User: A proline in a loop marks the site on this target, a SPOR domain-containing protein from Geobacteraceae, and the binder is an antibody Fv.

Target: MTACGDGDGSANLPGTQRQYEWVALEQLLLPTPLPENGKYAILVGEFAVVEGANNLHLQVTALGLLSSIIPVVDKDGQHSFFVSAGSFESLDEAREHRLPISRDLRINDPLSIILLPPEN

Starting design: VH: QVHLVQSGAEVKKPGASVKVSCKASGYTFTDYVMHWVRQAPGQRLEWMGWIRLDDGDTRYSQKFQDRVTITRDTSASTAYMELSSLRSEDTAVYYCALQNQGLFGSPIAIWGQGTMVTVSS VL: DIVMTQSPDSLAVSLGERATINCKSSQNLQGSRGPRQQLAWYQQKPGQPPKLLFYWASTRASGVPDRFSGSGSGTDFTLTISSLQAEDVAVYYCHQHSSLPQTFGGGTKVEIK

Predicted complex (target, then binder):
Amino acid sequence: MTACGDGDGSANLPGTQRQYEWVALEQLLLPTPLPENGKYAILVGEFAVVEGANNLHLQVTALGLLSSIIPVVDKDGQHSFFVSAGSFESLDEAREHRLPISRDLRINDPLSIILLPPEN
Amino acid sequence: QVHLVQSGAEVKKPGASVKVSCKASGYTFTDYVMHWVRQAPGQRLEWMGWIRLDDGDTRYSQKFQDRVTITRDTSASTAYMELSSLRSEDTAVYYCALQNQGLFGSPIAIWGQGTMVTVSS
Amino acid sequence: DIVMTQSPDSLAVSLGERATINCKSSQNLQGSRGPRQQLAWYQQKPGQPPKLLFYWASTRASGVPDRFSGSGSGTDFTLTISSLQAEDVAVYYCHQHSSLPQTFGGGTKVEIK
């Protein structure tokens, strides 16, 4: 559904990027050691604009899975929108769902597991 | 610093099988996808398949689907590629290679030294 | 299968001069899950494994000198060496991972003129 800002009028940024609470790419990587009580998801897509992400997001939800559109900024300042599938309580649970998800979405490339940003 | 060390050169007769090993050191094994790619003398690189090292899931090139098996032993940080029913055209250098640590669409970046397999009568 | 066609097959360039290597794919290389071009460039010297130079068409791999640049999108891609050095003598391959099977170009051998 959404990473979005509170709409509180924080700093003006050009274009659509002002609407989002951007997550640093590094926060989605699996740390060593894994956090206690982390939530995990399958990364199924990356898009330059949110409209592209919406289509895949809807496909994931049509399969009966939780899905998020995560606005991401990398170390070089590049912005993108990641689409996640599922919200799993452990890395092992995420691994168990990876093959069914890739099959249902018809994805042949390896799928990465990400650490979901904290809610709220 | 991840390093991949492959098993030594093999000479085989047509109809035999070969199993090439690829041992990883210096990093946690489970966060990588390992690819197998071969190169016949003077020819282009040819992708054979991949294995996801954390769960063992595989994908194979349709050309090799009937003859190739890719496996791993996580406790030994080692993967294996076995090619059966060898023919002379299977003479090549066989590489294992790791897909770079990245979230999406990451390239193959770390390559083993290669293993020469010669198939001759 | 996506056919990758490189040109030229070989290229002789004087030291310090520009080398340009082209790669054409039979299909668009944008991935099915996003906008990134699923195209990489590799350098291979005799008796050595390939070395990654660029991925996503134009993203430089770590340790690759600034004289190398990658560009292009869709079906047409270019690797450029702006000022050829002696250590750049090698065969260069483009590689697609947009669809299975993954495929490589036929290679471009770069030599000193």

How are substitutions judged?

Advisor: Every structure and every effect on binding here is computed, and none is measured. Numbering is sequential along each chain. H: and L: mark the heavy and light chains, and unprefixed residues, like that proline, P110, are the target's.

User: H:V33 rests on P110, and H:G102 grazes S112. What does H:V33D/H:G102Q do?

Advisor: It is predicted to be severely damaging, and no reliable pose emerges. A charge against the proline ring may be costly, though either substitution could be responsible.

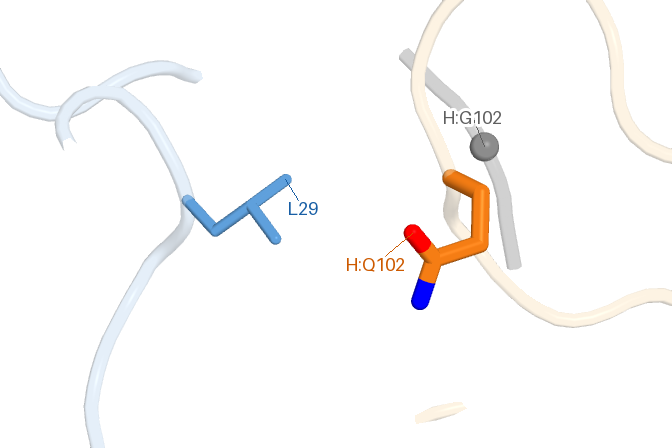
H:G102Q near L29, with old side chains gray, new ones orange and target residues blue. Dashes in these pictures mark polar contacts in a single prediction; the text counts only contacts that most of the models share.

User: And H:V33T/H:F104Y? H:F104 lies along the strand from L43 to E46.

Advisor: This variant is far less likely to bind, by the model, and also lacks a dependable pose. Both substitutions add a hydroxyl to a nonpolar contact, which may be hard to bury.

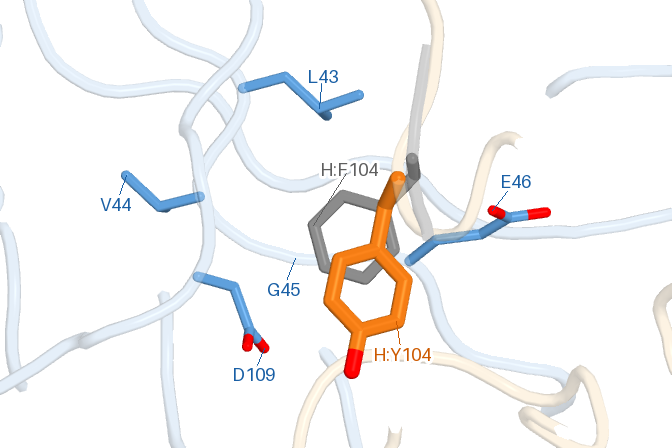
H:F104Y with L43, V44, G45, E46 and D109.

User: What about H:R52Y/H:G105L/L:Q30L? H:R52 lies against R98, while the other two have no stable contact.

Advisor: The set is predicted to be advantageous and becomes the current lead. H:Y52 packs against R98, L99 and P110 and hydrogen-bonds to the L111 backbone. H:L105 brushes P110, and L:L30 still makes no lasting contact. Replacing a repelling positive charge with a ring plausibly helps, but that change is not isolated.

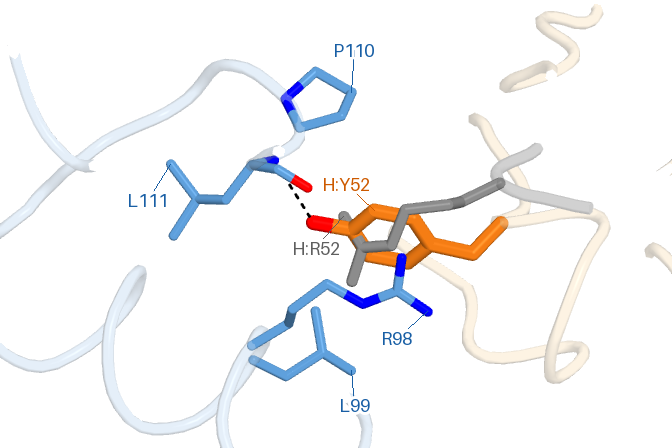
H:R52Y with R98, L99, P110 and L111.

User: L:S32 skims F47, L:S99 skims N108, and L:L100 leans on N108. How does L:S32G/L:S99K/L:L100I fare?

Advisor: By the model, it is less likely to bind. These positions keep similar contacts, but hydrogen bonds to L43, N108 and D109 disappear elsewhere, suggesting that the light-chain loops are disturbed.

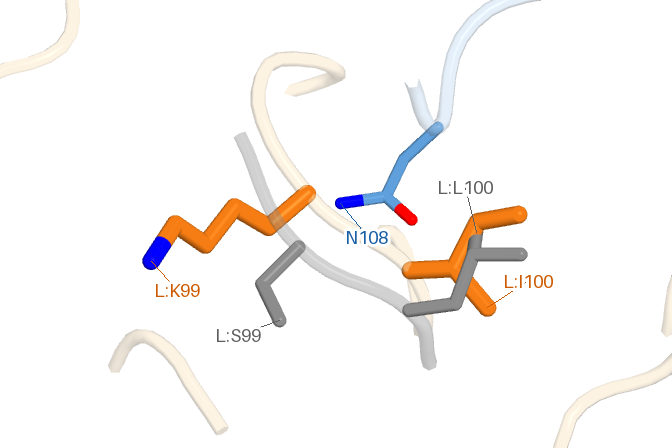
L:L100I and L:S99K beside N108.

User: H:Y52 touches R98, L99, P110 and the L111 backbone. What happens with H:Y52W alone?

Advisor: The prediction is that it is damaging. Tryptophan contacts R98, P110 and L111 but loses the hydrogen bond, and the pose shifts. Tyrosine's size and hydroxyl apparently fit better.

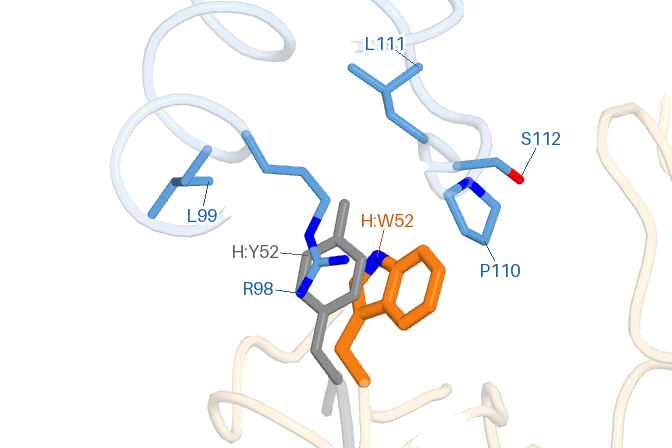
H:Y52W with R98, L99, P110, L111 and S112.

User: In the current lead, H:G102 bonds to S112 through its backbone, and L:P35 only grazes E46. What of H:G102Y/L:P35F?

Advisor: This variant is more likely to bind, by the model, and takes over as the current lead. H:Y102 rests on the target's L30. L:F35 covers E46, F47, A48 and S80 and forms a backbone hydrogen bond with E46. Phenylalanine supplies a broad ring and the backbone NH that proline lacks, though either substitution may contribute.

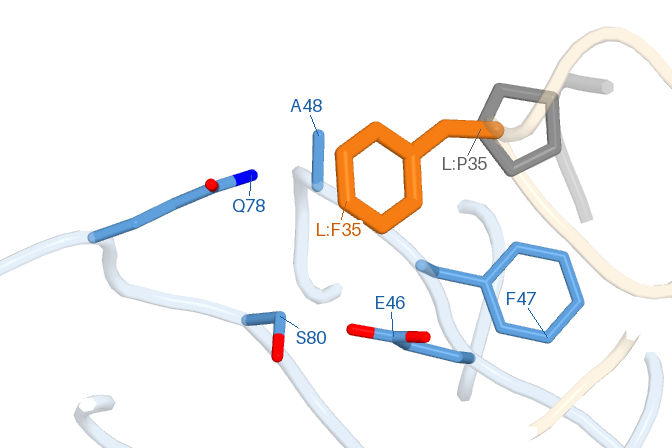
L:P35F with E46, F47, A48, Q78 and S80.

User: L:R33 contacts L56 and I107 and bonds to the backbones of E46 and L105. What does L:R33Y do?

Advisor: On its own it is predicted to be advantageous, so it is carried into the current lead. Tyrosine keeps the E46 bond and the I107 contact. Elsewhere, H:W50 gains N108, H:Q99 gains P110, and L:H97 bonds to D109. The ring may help seat the target's loop against both chains.

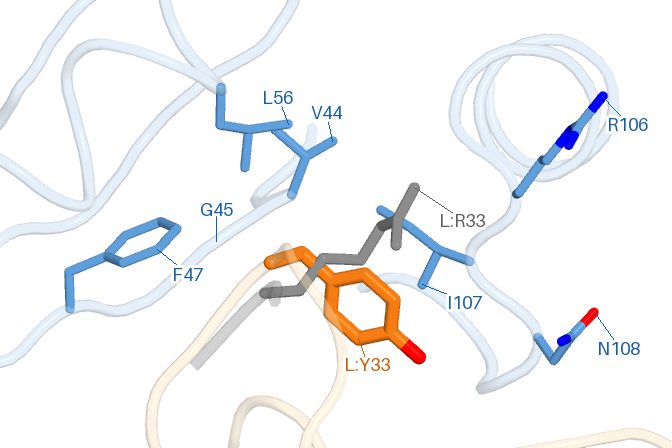
L:R33Y with V44, G45, F47, L56 and I107.

User: Consider H:Q99E/L:S32P/L:F35P. H:Q99 touches P110, L:S32 skims F47, and L:F35 covers the patch around E46.

Advisor: Together they are predicted to be damaging. H:E99 still meets P110, but L:P32 has no stable contact, and L:P35 merely brushes E46 and F47. Losing the ring and its backbone bond is a likely cause.

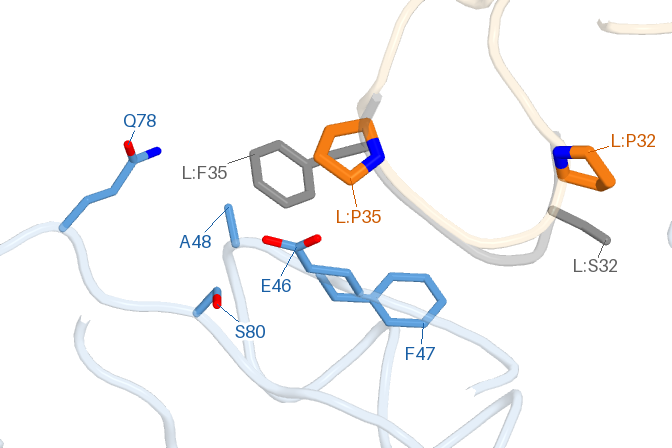
L:F35P and L:S32P with E46, F47, A48, Q78 and S80.

User: And H:Y52Q/H:Q99K/H:L105G? H:Y52 holds R98, P110 and L111, H:Q99 meets P110, and H:L105 now rests on D109.

Advisor: Binding becomes much less likely, by the model. H:Q52 loses the L111 bond, while H:K99 and H:G105 hardly reach P110 and D109. The packing around the proline seems to thin from several sides.

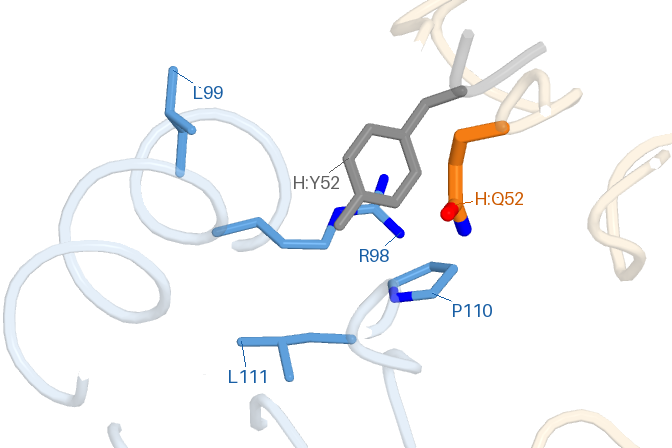
H:Y52Q with R98, L99, P110 and L111.

User: What about H:Q99E/L:F35P, changing those same contacts with P110 and E46 but leaving L:S32 alone?

Advisor: The pair is predicted to be damaging too, so the earlier loss does not require L:S32P. L:P35 again lacks the E46 bond, and H:E99 sits near the similarly charged D109. Either could matter.

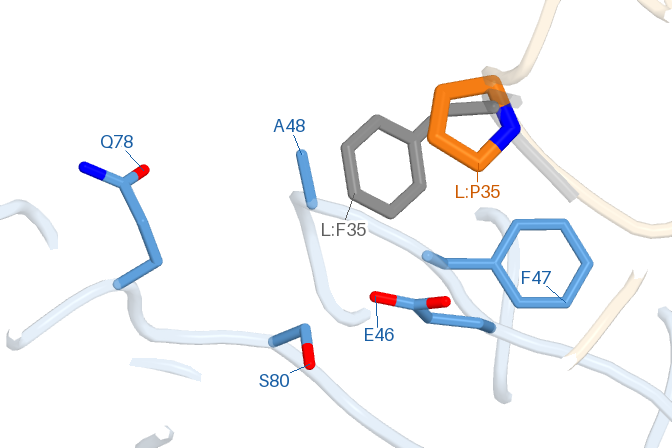
L:F35P with E46, F47, A48, Q78 and S80.

User: H:Y52N/H:F104Y changes the rings on P110 and on the L43 strand. What follows?

Advisor: Severe damage is predicted, along with a shifted pose. H:N52 only grazes R98, and H:V33 leaves P110. H:Y104 contacts L29, L43 and F82 and bonds to E46, but that evidently does not compensate. Asparagine is probably too short to do tyrosine's job.

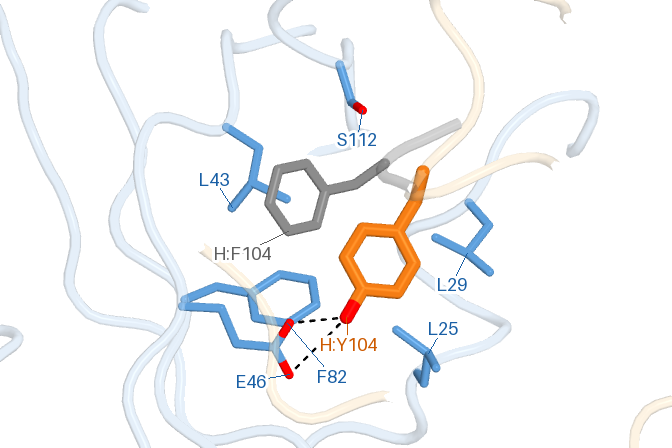
H:F104Y with L25, L29, L43, E46 and F82, the old binder overlaid on the new pose.

User: How about H:Y52K/H:R59P/L:F35L? The old residues touch R98 and P110, L99, and the E46 patch, respectively.

Advisor: The model finds this far less likely to bind and gives no trustworthy pose. Lysine could repel R98, proline could distort the backbone, and leucine offers less surface, but these effects cannot be separated.

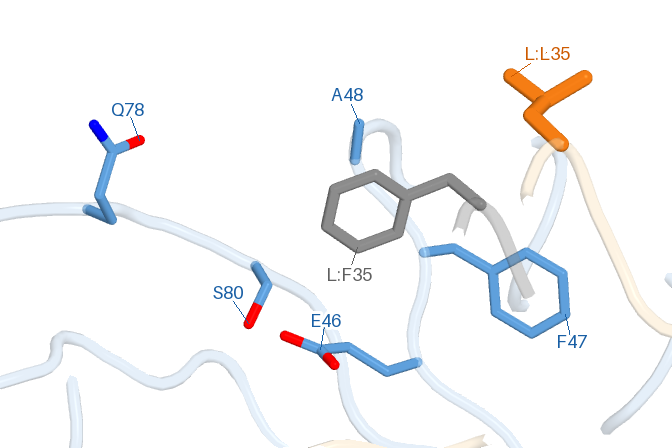
L:F35L with E46, F47, A48, Q78 and S80.

User: H:D54 forms salt bridges with R95 and R98, and H:D57 touches L99. What does H:D54Y/H:D57E do?

Advisor: It is predicted to be heavily damaging. H:Y54 still touches R95 and H:E57 keeps L99, but both bridges vanish, and H:Y52 leaves P110. The arginine-bearing helix probably needs an acidic partner here.

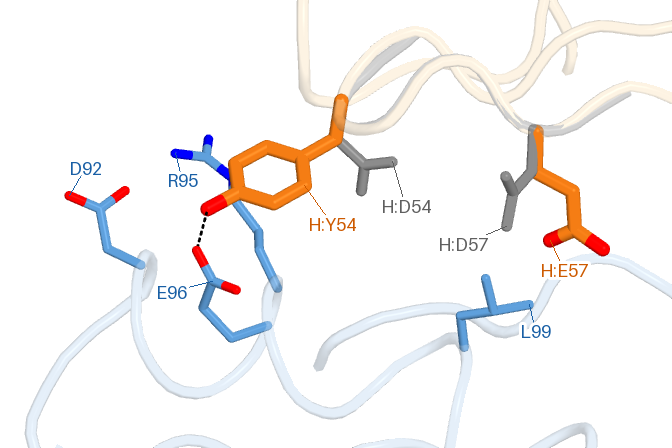
H:D54Y and H:D57E with D92, R95, E96 and L99, the old binder overlaid on the new pose.

User: L:G34 brushes E46 and F47, and L:L100 leans on N108. What of L:G34R/L:L100Y?

Advisor: This variant is less likely to bind, by the model. L:R34 only skims E46, F47 and D109. L:Y100 adds a bond to the N108 backbone, but H:W50 loses N108 and D109, so the extra bulk may displace existing packing.

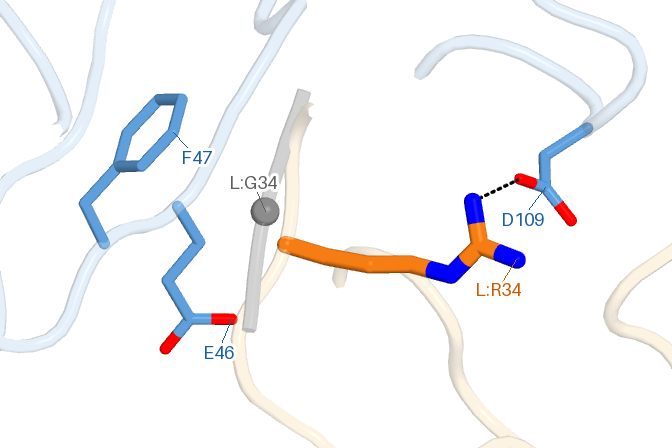
L:G34R with E46, F47 and D109.

User: And H:Y52R/L:Y33R/L:Q38R? H:Y52 holds R98, P110 and L111, L:Y33 holds E46 and I107, and L:Q38 bonds to D109.

Advisor: The predicted damage is large. L:R33 and L:R38 both form salt bridges with D109, but H:R52 again faces the positive R98, and H:W50 and H:Q99 lose contacts from N108 to P110. The new charge pairs seem a poor trade for that packing.

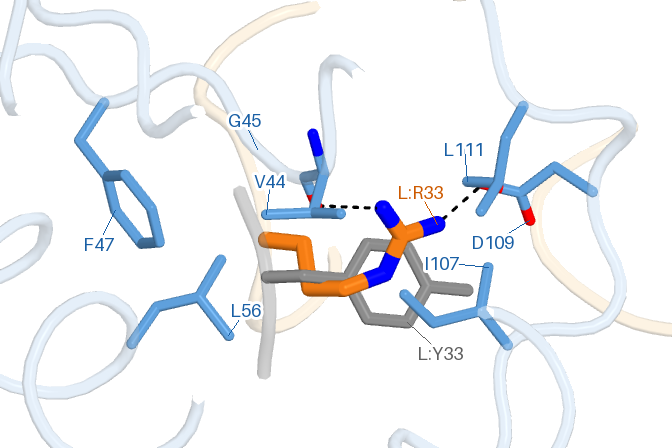
L:Y33R with V44, G45, F47, I107 and D109.

User: What happens with L:Y33G/L:Q38Y, at those same contacts with E46, I107 and D109?

Advisor: It is much less likely to bind, by the model. L:G33 loses I107 and bonds to the backbone of A48 instead of E46. L:Y38 gives up D109 and just grazes E46. Both changes plausibly loosen the hold on the target's loop.

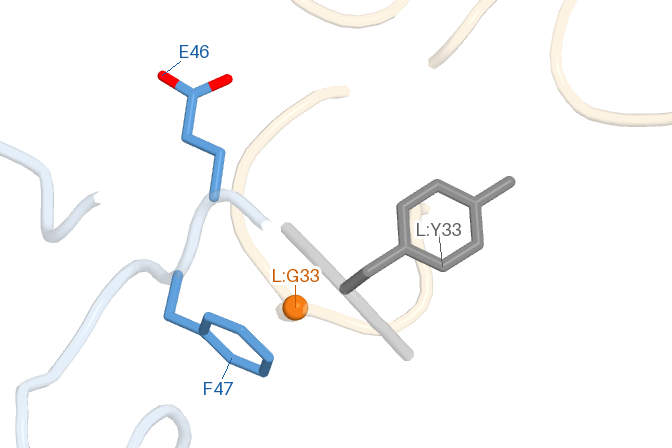
L:Y33G with E46 and F47, the old binder overlaid on the new pose.

User: Which design is best overall?

Advisor: It is the one carrying H:R52Y/H:G102Y/H:G105L/L:Q30L/L:R33Y/L:P35F. By the model, it is far more likely to bind than the starting design, and its interface is predicted with confidence.

Final design: VH: QVHLVQSGAEVKKPGASVKVSCKASGYTFTDYVMHWVRQAPGQRLEWMGWIYLDDGDTRYSQKFQDRVTITRDTSASTAYMELSSLRSEDTAVYYCALQNQYLFLSPIAIWGQGTMVTVSS VL: DIVMTQSPDSLAVSLGERATINCKSSQNLLGSYGFRQQLAWYQQKPGQPPKLLFYWASTRASGVPDRFSGSGSGTDFTLTISSLQAEDVAVYYCHQHSSLPQTFGGGTKVEIK

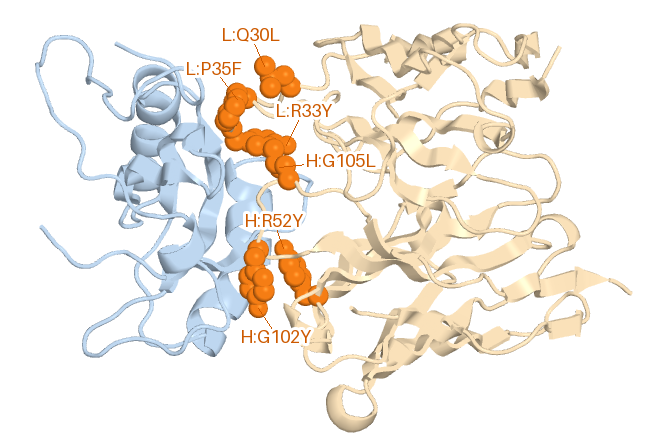
The final complex, with the target pale blue, the binder pale orange and the changed side chains as orange spheres.

User: What does this target want from a binder?

Advisor: The predictions favor close, uncharged packing around P110 from H:V33, H:W50, H:Y52 and H:Q99. Tyrosine suits H:52, where it also bonds to the L111 backbone. H:D54 and H:D55 supply acids for R95 and R98, while L:Q38 and L:H97 hydrogen-bond to D109. Along the strand from L43 to F47, the model prefers the aromatics H:F104, L:Y33 and L:F35, the last two also making backbone bonds to E46.

The predictions disfavor tryptophan, positive or smaller side chains at H:52, polar ones at H:33, proline at L:35, and losing the acid at H:54. Only the two tyrosines, H:Y52 and L:Y33, are supported by single substitutions, so the other preferences are less certain.